# Refining a nanobody against a bacterial response regulator

Target, a response regulator from Alphaproteobacteria: MARVLVVEDEFVIALNASMLLEDEGMLVDTAYDGAEALEMIVSNPPSLIVTDYMMPVMDGLELITALRRQGWRGPIILATAISEDRLPSNYKGGHDAYISKPYMAGDFVSLVKELLARAGQ

Starting nanobody: QVQLQESGGGLVQPGGSLRLSCAASGRIPNPIYVSWFRQAPGKEREFVATALEKSGKTFYADSVQGRFTVSRDNAKNTVYLQMNSLKPEDTAVYYCAIGSRDSSGNREYYWGQGTQVTVSS

This is the structural model for those sequences.
């Protein structure tokens, strides 16, 4: 059974994302900033990460950069209201997919399933 | 079946305060969070506040930030919503909700019946 980590600083957005994935039979954990997420990933690596960009303490791009530098190789979805072409120019990429918020529930679920399937889940 | 019961609602003047309580009729296994939602007539239910069980981290809707405080009295196993500086816009039915995991790790959601808060001159 695939374990997904949702990293999102807004409680209701995190809850809604979690419920959508749980309805598909996934186990879902939530972290509410990048530092909390990093601690959880180190102690119990998930099958896939969905992260927002703008979060307190450690933002989603910092999280992605830290994970890739540490050698974590799983799929990462960047889910944010900020369009991909407006991401900081010094961000080197490290996410495997992007989805714009607000997103359609079906598009979100399909993207997560696609990446899990490619990673062998 | 465990039921949630809210109390402490009522009629209050603008600028006044109320404290809502949320109590469960029995033990809820592995609680994750306690949340407050509200629904005004003709509107969708909206998020108000949450407290996470493990970390104690709290979240507030922008409309109530700085005026409402969620807290827990562990001795009484009761969760509170302290509502200060109340405005007519806070008039709604307030619901307590608890997110938990059952013995198999599946998420379970419990909702209360609601308590009316009316802010009027």
């Amino acid at each position: 059974m695939a374990r997904v980590l949702v990293v999102e600083d807004e409680f209701v957005i995190a809850l809604n994302a979690s419920m959508l994935l749980e309805d598909e039979g996934m186990l879902v954990d939530t972290a509410y900033d990048g530092a909390e997420a990093l601690e959880m990933i180190v102690s119990n690596p998930p099958s896939l990460i969905v992260t927002d960009y703008m979060m307190p303490v450690m933002d989603g791009l910092e999280l992605i950069t830290a994970l890739r530098r540490q050698g974590w190789r799983g799929p990462i979805i960047l889910a944010t209201a900020i369009s991909e072409d407006r991401l900081p120019s010094n961000y080197k990429g490290g996410h495997d997919a992007y989805i714009s918020k607000p997103y359609m529930a079906g598009d979100f679920v399909s993207l997560v399933k696609e990446l899990l399937a490619r990673a062998g889940q | 079946q465990v039921q949630l019961q809210e109390s402490g609602g009522g009629l209050v003047q603008p600028g006044g305060s109320l404290r809502l309580s949320c109590a469960a009729s029995g033990r809820i296994p592995n609680p994750i969070y306690v949340s407050w939602f509200r629904q005004a007539p003709g509107k969708e239910r909206e998020f108000v506040a949450t407290a996470l069980e493990k970390s104690g981290k709290t979240f507030y809707a922008d409309s109530v930030q700085g005026r409402f405080t969620v807290s827990r009295d562990n001795a009484k196993n009761t969760v509170y919503l302290q509502m200060n500086s109340l405005k007519p816009e806070d008039t709604a039915v307030y619901y307590c909700a608890i997110g938990s995991r059952d013995s198999s790790g599946n998420r379970e959601y419990y909702w209360g019946q609601g308590t009316q808060v009316t802010v009027s001159s």

The site spans a helix and a neighbouring strand of the target. At its hydrophobic end, target Phe11 is surrounded by binder Tyr33 (CDR1), Phe47 (framework), Thr50 and Phe59 (both CDR2), while binder Leu52 and Phe59 rest against target Tyr32. CDR3 covers the polar end, where Arg101 pairs with target Asp29, and Arg107 and Tyr109 engage target Glu22.

The structures and binding changes described here are computational predictions, not observations. Residues are numbered sequentially along each chain rather than by an antibody scheme. Each candidate is built from and compared with the template, the best design so far.

## 1. T50V+L52Q+G105D

With T50V+L52Q+G105D installed, the nanobody is predicted to be a far inferior binder. In the template, Thr50 touches target Phe11, Leu52 touches target Tyr32, and Gly105 grazes target Leu27. The candidate cannot be placed reliably on the target, so its contacts are unknown. Polar glutamine may suit the aromatic patch poorly, but any of the mutations could be responsible.

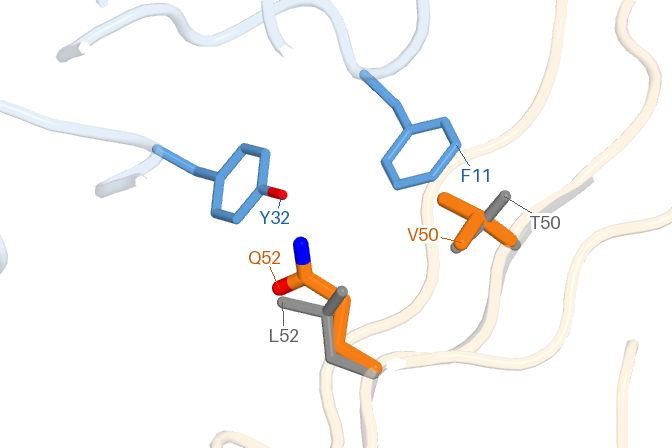
L52Q+T50V overlaid on the template's pose near target Phe11 and Tyr32, with old side chains gray, new ones orange and target residues blue. The close-ups each come from a single predicted structure, whose polar contacts are dashed; the discussion ignores those that don't recur across predictions.

## 2. R101L+R107G

R101L+R107G seems to hurt predicted binding badly. The template's arginines form salt bridges with target Asp29 and Glu22, and both hydrogen-bond to the backbone of target Val28. Neither leucine nor glycine has a side chain that can do this, which may be why no dependable complex emerges.

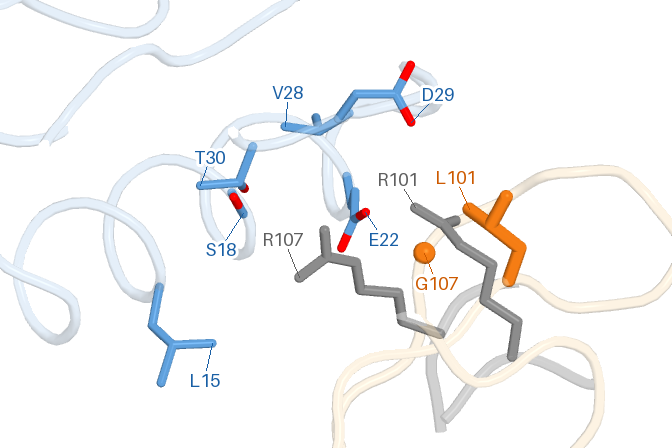
R101L+R107G, with target residues including Glu22, Val28 and Asp29.

## 3. T50Y+K57I+Y109W

If the template is mutated by T50Y+K57I+Y109W, it is expected to bind much less strongly. Binder Thr50 sits against target Phe11, Lys57 skims target Tyr32 and Asp33, and Tyr109 contacts target Met19 while hydrogen-bonding to Glu22. Tyrosine could crowd Phe11, and tryptophan lacks Tyr109's hydroxyl, but the modelled complex is too uncertain to confirm either explanation.

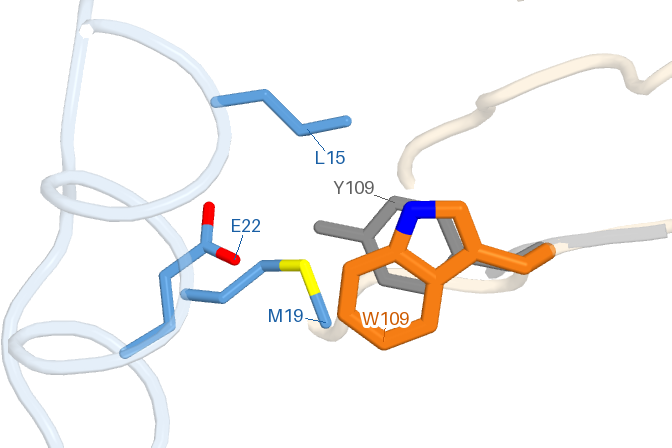
Y109W overlaid on the template's pose beside target Leu15, Met19 and Glu22.

## 4. Y33L+F59L+R101M

As for Y33L+F59L+R101M, the prediction is much looser binding, with no clear docking arrangement. The binder gives up the rings at 33 and 59 that flank target Phe11, along with the charge facing target Asp29. Both ends of the interface probably suffer.

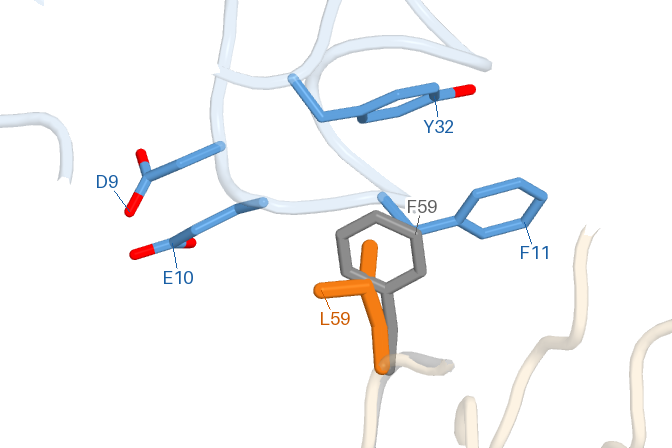
F59L superimposed on the template's pose near target Phe11 and Tyr32.

## 5. I32L

I32L appears to improve computed binding. Neither isoleucine nor leucine at this CDR1 position keeps a steady hold on the target, and neighbouring binder Tyr33 loses its contact with target Leu15, so the contacts do not explain the gain. This candidate becomes the template.

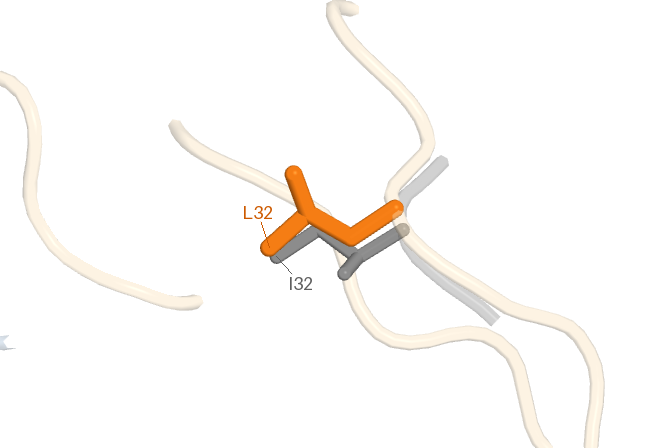
I32L, with no target residue close enough to be drawn.

## 6. F59M+R107A

The F59M+R107A candidate is modelled as binding far less strongly than the template, and its position is unresolved. Binder Phe59 lies against target Phe11 and Tyr32, while Arg107 reaches target Glu22, Val28 and, in this template, Thr30. Flexible methionine may be a poor substitute for a flat ring, and alanine offers none of arginine's side-chain bonds.

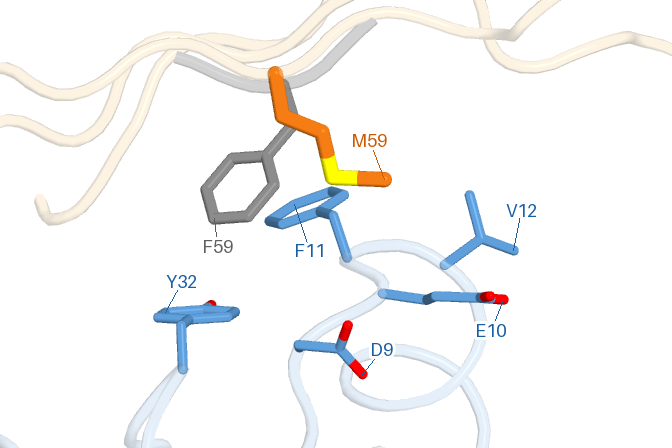
F59M laid onto the template's pose near target Phe11, Val12 and Tyr32.

## 7. Y109V

With Y109V installed, the nanobody is predicted to be a roughly equivalent binder. Tyr109 touches target Leu15 in this template and hydrogen-bonds to target Glu22, whereas the shorter valine makes no lasting contact. Binder Arg101 also loses its salt bridge to target Asp29, and Arg107 its hydrogen bond to target Thr30, while Leu52 gains contact with target Phe11.

Either the new packing compensates or the lost bonds contribute little, as can happen when polar groups have water as an alternative partner. The template keeps Tyr109.

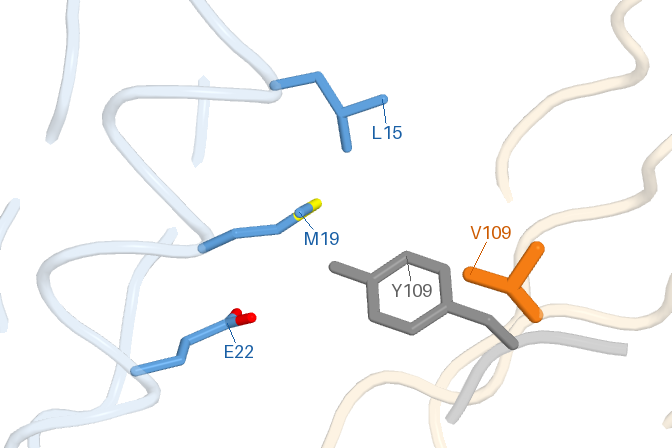
Y109V beside target Leu15, Met19 and Glu22.

## 8. S35L+L52Y+F59M

S35L+L52Y+F59M seems to do severe harm to predicted binding. Binder Ser35 only brushes target Phe11, while Leu52 and Phe59 cover target Tyr32, with Phe59 also meeting Phe11. Adding bulk at 35 and 52 while removing a ring may spoil this fit, though there is no trustworthy structure to check.

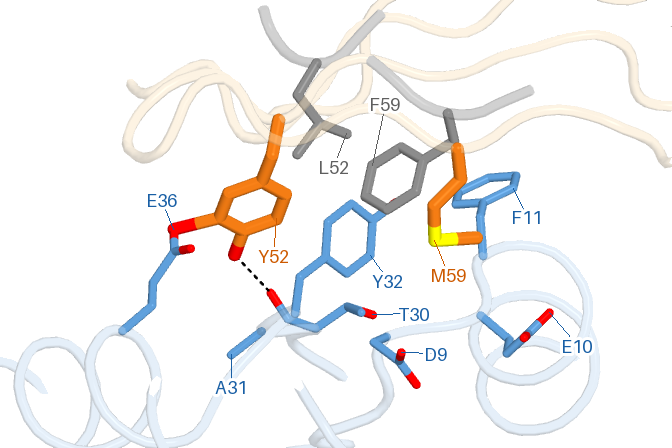
L52Y+F59M, with target residues including Phe11, Tyr32 and Glu36.

## 9. T50N

If the template receives T50N, it is expected to bind much less strongly. This mutation alone leaves the binder without a well-defined placement. Threonine is branched close to the backbone and carries a methyl group, and asparagine's more polar amide probably fits worse against the ring of target Phe11.

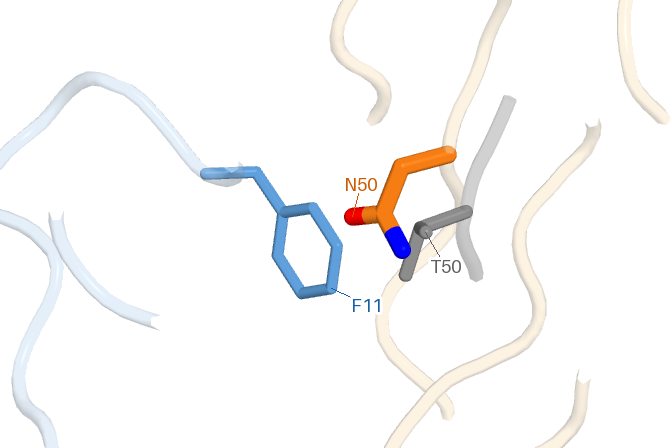
T50N next to target Phe11.

## 10. P31V+N106H

For P31V+N106H, the prediction is tighter binding. Binder position 31 makes no stable target contact before or after. Asn106 only grazes target Met1 and Leu27, whereas histidine settles against both. Its ring plausibly extends the interface, although Val31 could contribute indirectly. Both mutations enter the template.

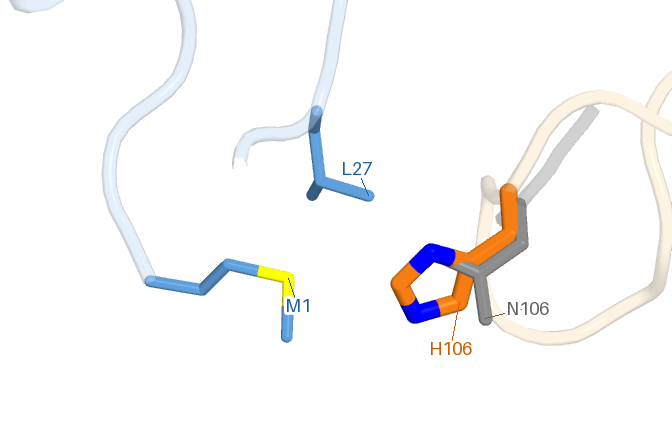
N106H beside target Met1 and Leu27.

## 11. H106T

H106T appears to impair computed binding. The smaller threonine does not maintain histidine's contacts with target Met1 and Leu27. Because only this position changes, the result supports the idea that the ring's packing is useful. His106 stays.

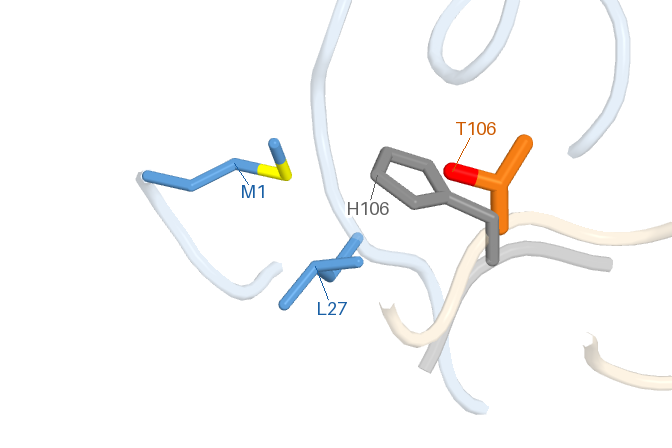
H106T beside target Met1 and Leu27.

## 12. L52R

The L52R candidate is modelled as binding far less strongly than the template, with no settled orientation. In the template, Leu52 lies against both target Phe11 and Tyr32. A long, charged arginine is probably a poor replacement for a compact hydrophobic group beside these rings.

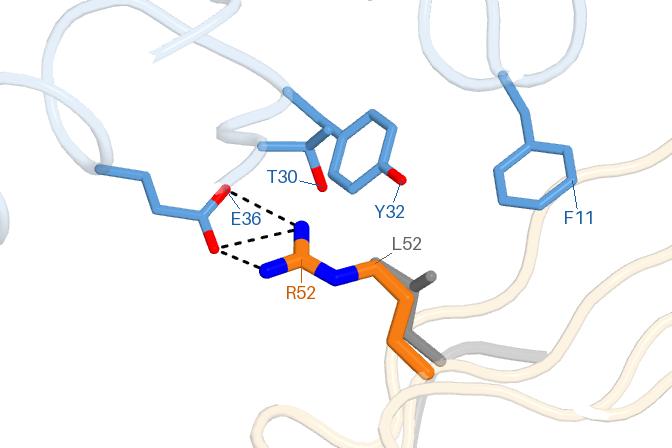
L52R among target Phe11, Thr30, Tyr32 and Glu36.

## 13. Y33S+T50Q

With Y33S+T50Q installed, the nanobody is predicted to be a much poorer binder. The current template's Tyr33 contacts target Phe11 and Leu15, and Thr50 also meets Phe11. Serine removes a ring and glutamine adds a polar amide, likely eroding the hydrophobic cradle, although the new contacts cannot be established.

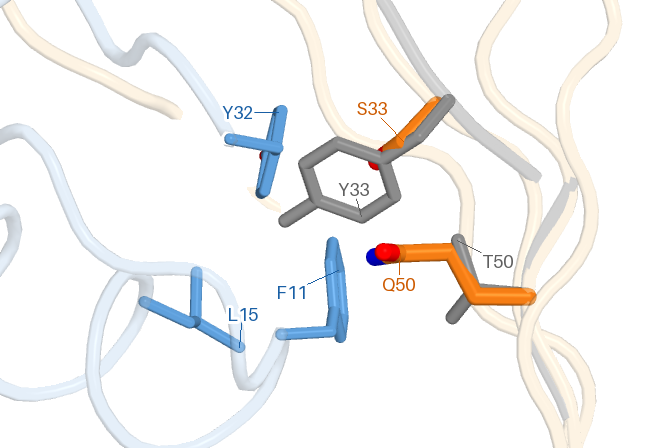
Y33S+T50Q overlaid on the template's pose near target Phe11, Leu15 and Tyr32.

## 14. Y33F+R101K+S104G

Y33F+R101K+S104G seems to help predicted binding. Binder Phe33 keeps the contacts with target Phe11 and Leu15, suggesting that the hydroxyl is dispensable. Lys101 preserves the salt bridge to target Asp29, and Gly104, like serine, only skims target Leu27. Binder residues 101 and 107 both lose their hydrogen bonds to the target's Val28 backbone, while Tyr109 gains packing against target Glu22.

The ring and the charge survive these conservative mutations, but no single change can be credited with the gain. All three are carried forward.

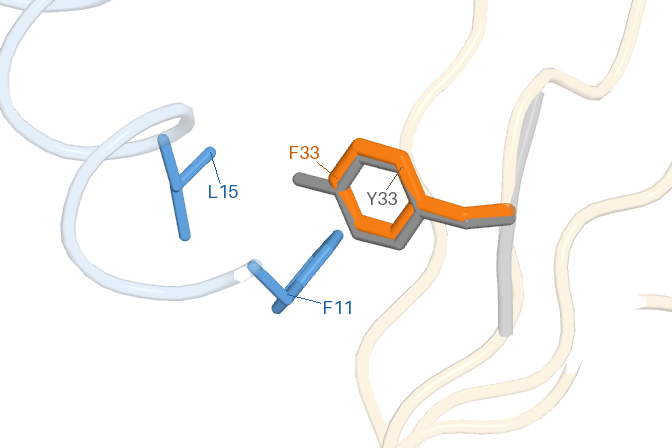
Y33F against target Phe11 and Leu15.

## 15. T50M+R107K

If T50M+R107K is introduced, the nanobody is expected to bind much more weakly, and its docking becomes uncertain. Methionine may be too long for Thr50's place beside target Phe11. Lysine keeps the charge but may not span target Glu22 and Thr30 as arginine's broad guanidinium group does. The two effects cannot be separated here.

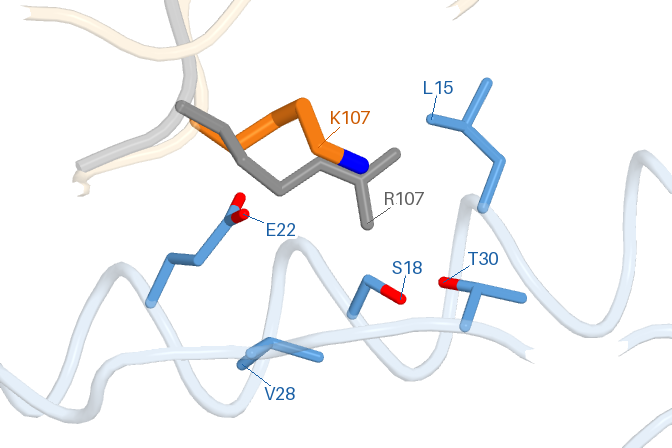
R107K laid onto the template's pose near target Glu22, Val28 and Thr30.

## 16. F33P+L52E+G105L

For F33P+L52E+G105L, the prediction is far looser binding, without a reliable complex. Proline removes the ring that meets target Phe11 and Leu15, and glutamate puts a charge where leucine meets target Phe11 and Tyr32. Replacing binder Gly105, at the fringe near target Leu27, might also restrict CDR3.

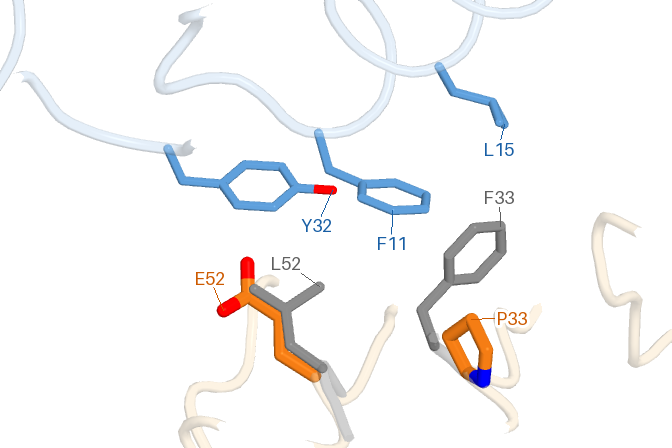
F33P+L52E superimposed on the template's pose near target Phe11, Leu15 and Tyr32.

## 17. T50P+F59V

T50P+F59V appears to impair computed binding greatly, leaving the geometry in doubt. Both original residues contact target Phe11. Proline may distort the binder's backbone, and valine is probably too short to cover target Phe11 and Tyr32 together.

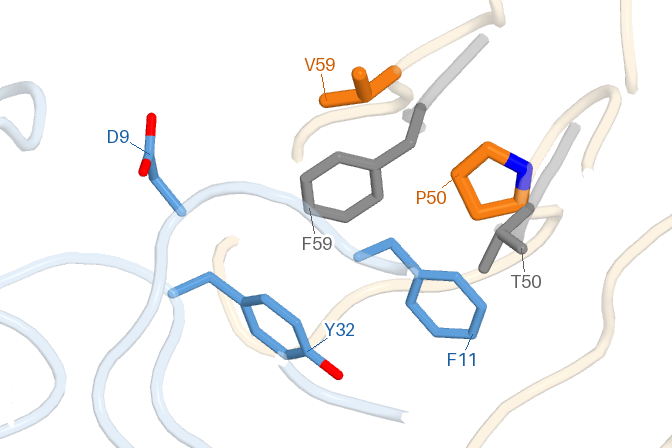
T50P+F59V overlaid on the template's pose beside target Asp9, Phe11 and Tyr32.

## 18. F59W+K101Y

The F59W+K101Y candidate is modelled as binding far less strongly than the template, and finds no convincing fit. Tryptophan is aromatic but may be too large beside target Phe11 and Tyr32, while uncharged tyrosine cannot reproduce Lys101's salt bridge to target Asp29. The template is unchanged.

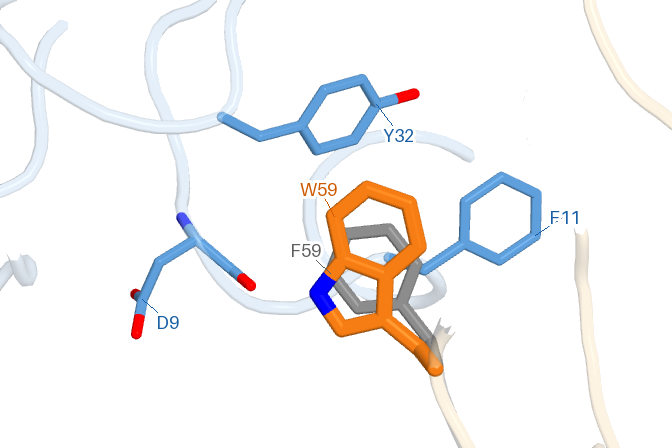
F59W laid onto the template's pose beside target Asp9, Phe11 and Tyr32.

## The resulting design

Candidate 14 is the best overall, carrying P31V+I32L+Y33F+R101K+S104G+N106H. It is predicted to bind far better than the starting nanobody, and its interface is modelled with confidence.

Final sequence: QVQLQESGGGLVQPGGSLRLSCAASGRIPNVLFVSWFRQAPGKEREFVATALEKSGKTFYADSVQGRFTVSRDNAKNTVYLQMNSLKPEDTAVYYCAIGSKDSGGHREYYWGQGTQVTVSS

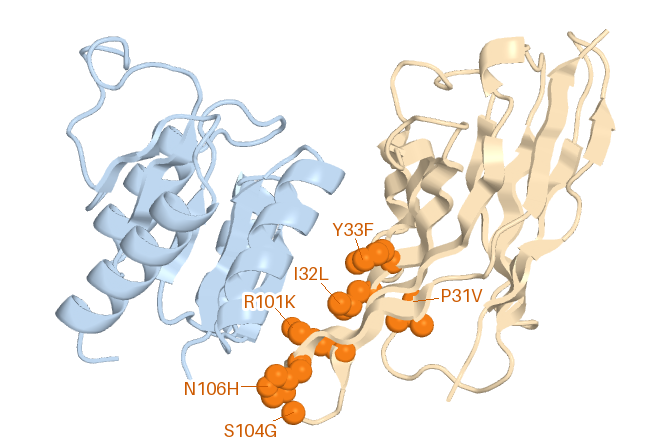
The whole final complex, with the target pale blue, the binder pale orange and side chains that differ from the start as orange spheres.

## What this target wants from a binder

The predictions favor a close-fitting, largely hydrophobic cradle around target Phe11 and Tyr32: aromatic rings at binder positions 33, 47 and 59, threonine at 50 and leucine at 52. The evidence is most direct at 50 and 52, where single mutations are very damaging. Phe59 is replaced only in combinations, all unfavorable, and Phe47 is untested.

At the polar end, they favor positive side chains facing target Asp29 and Glu22, namely lysine or arginine at binder position 101 and arginine at 107, though this too rests on combined mutations. Histidine is preferred at 106, against target Leu27. Position 109 tolerates valine, and leucine at 32 helps without steady target contact.

The changes to avoid, by these predictions, are adding polarity, charge or bulk to the cradle, stripping out its rings, and removing the positive charges at 101 and 107.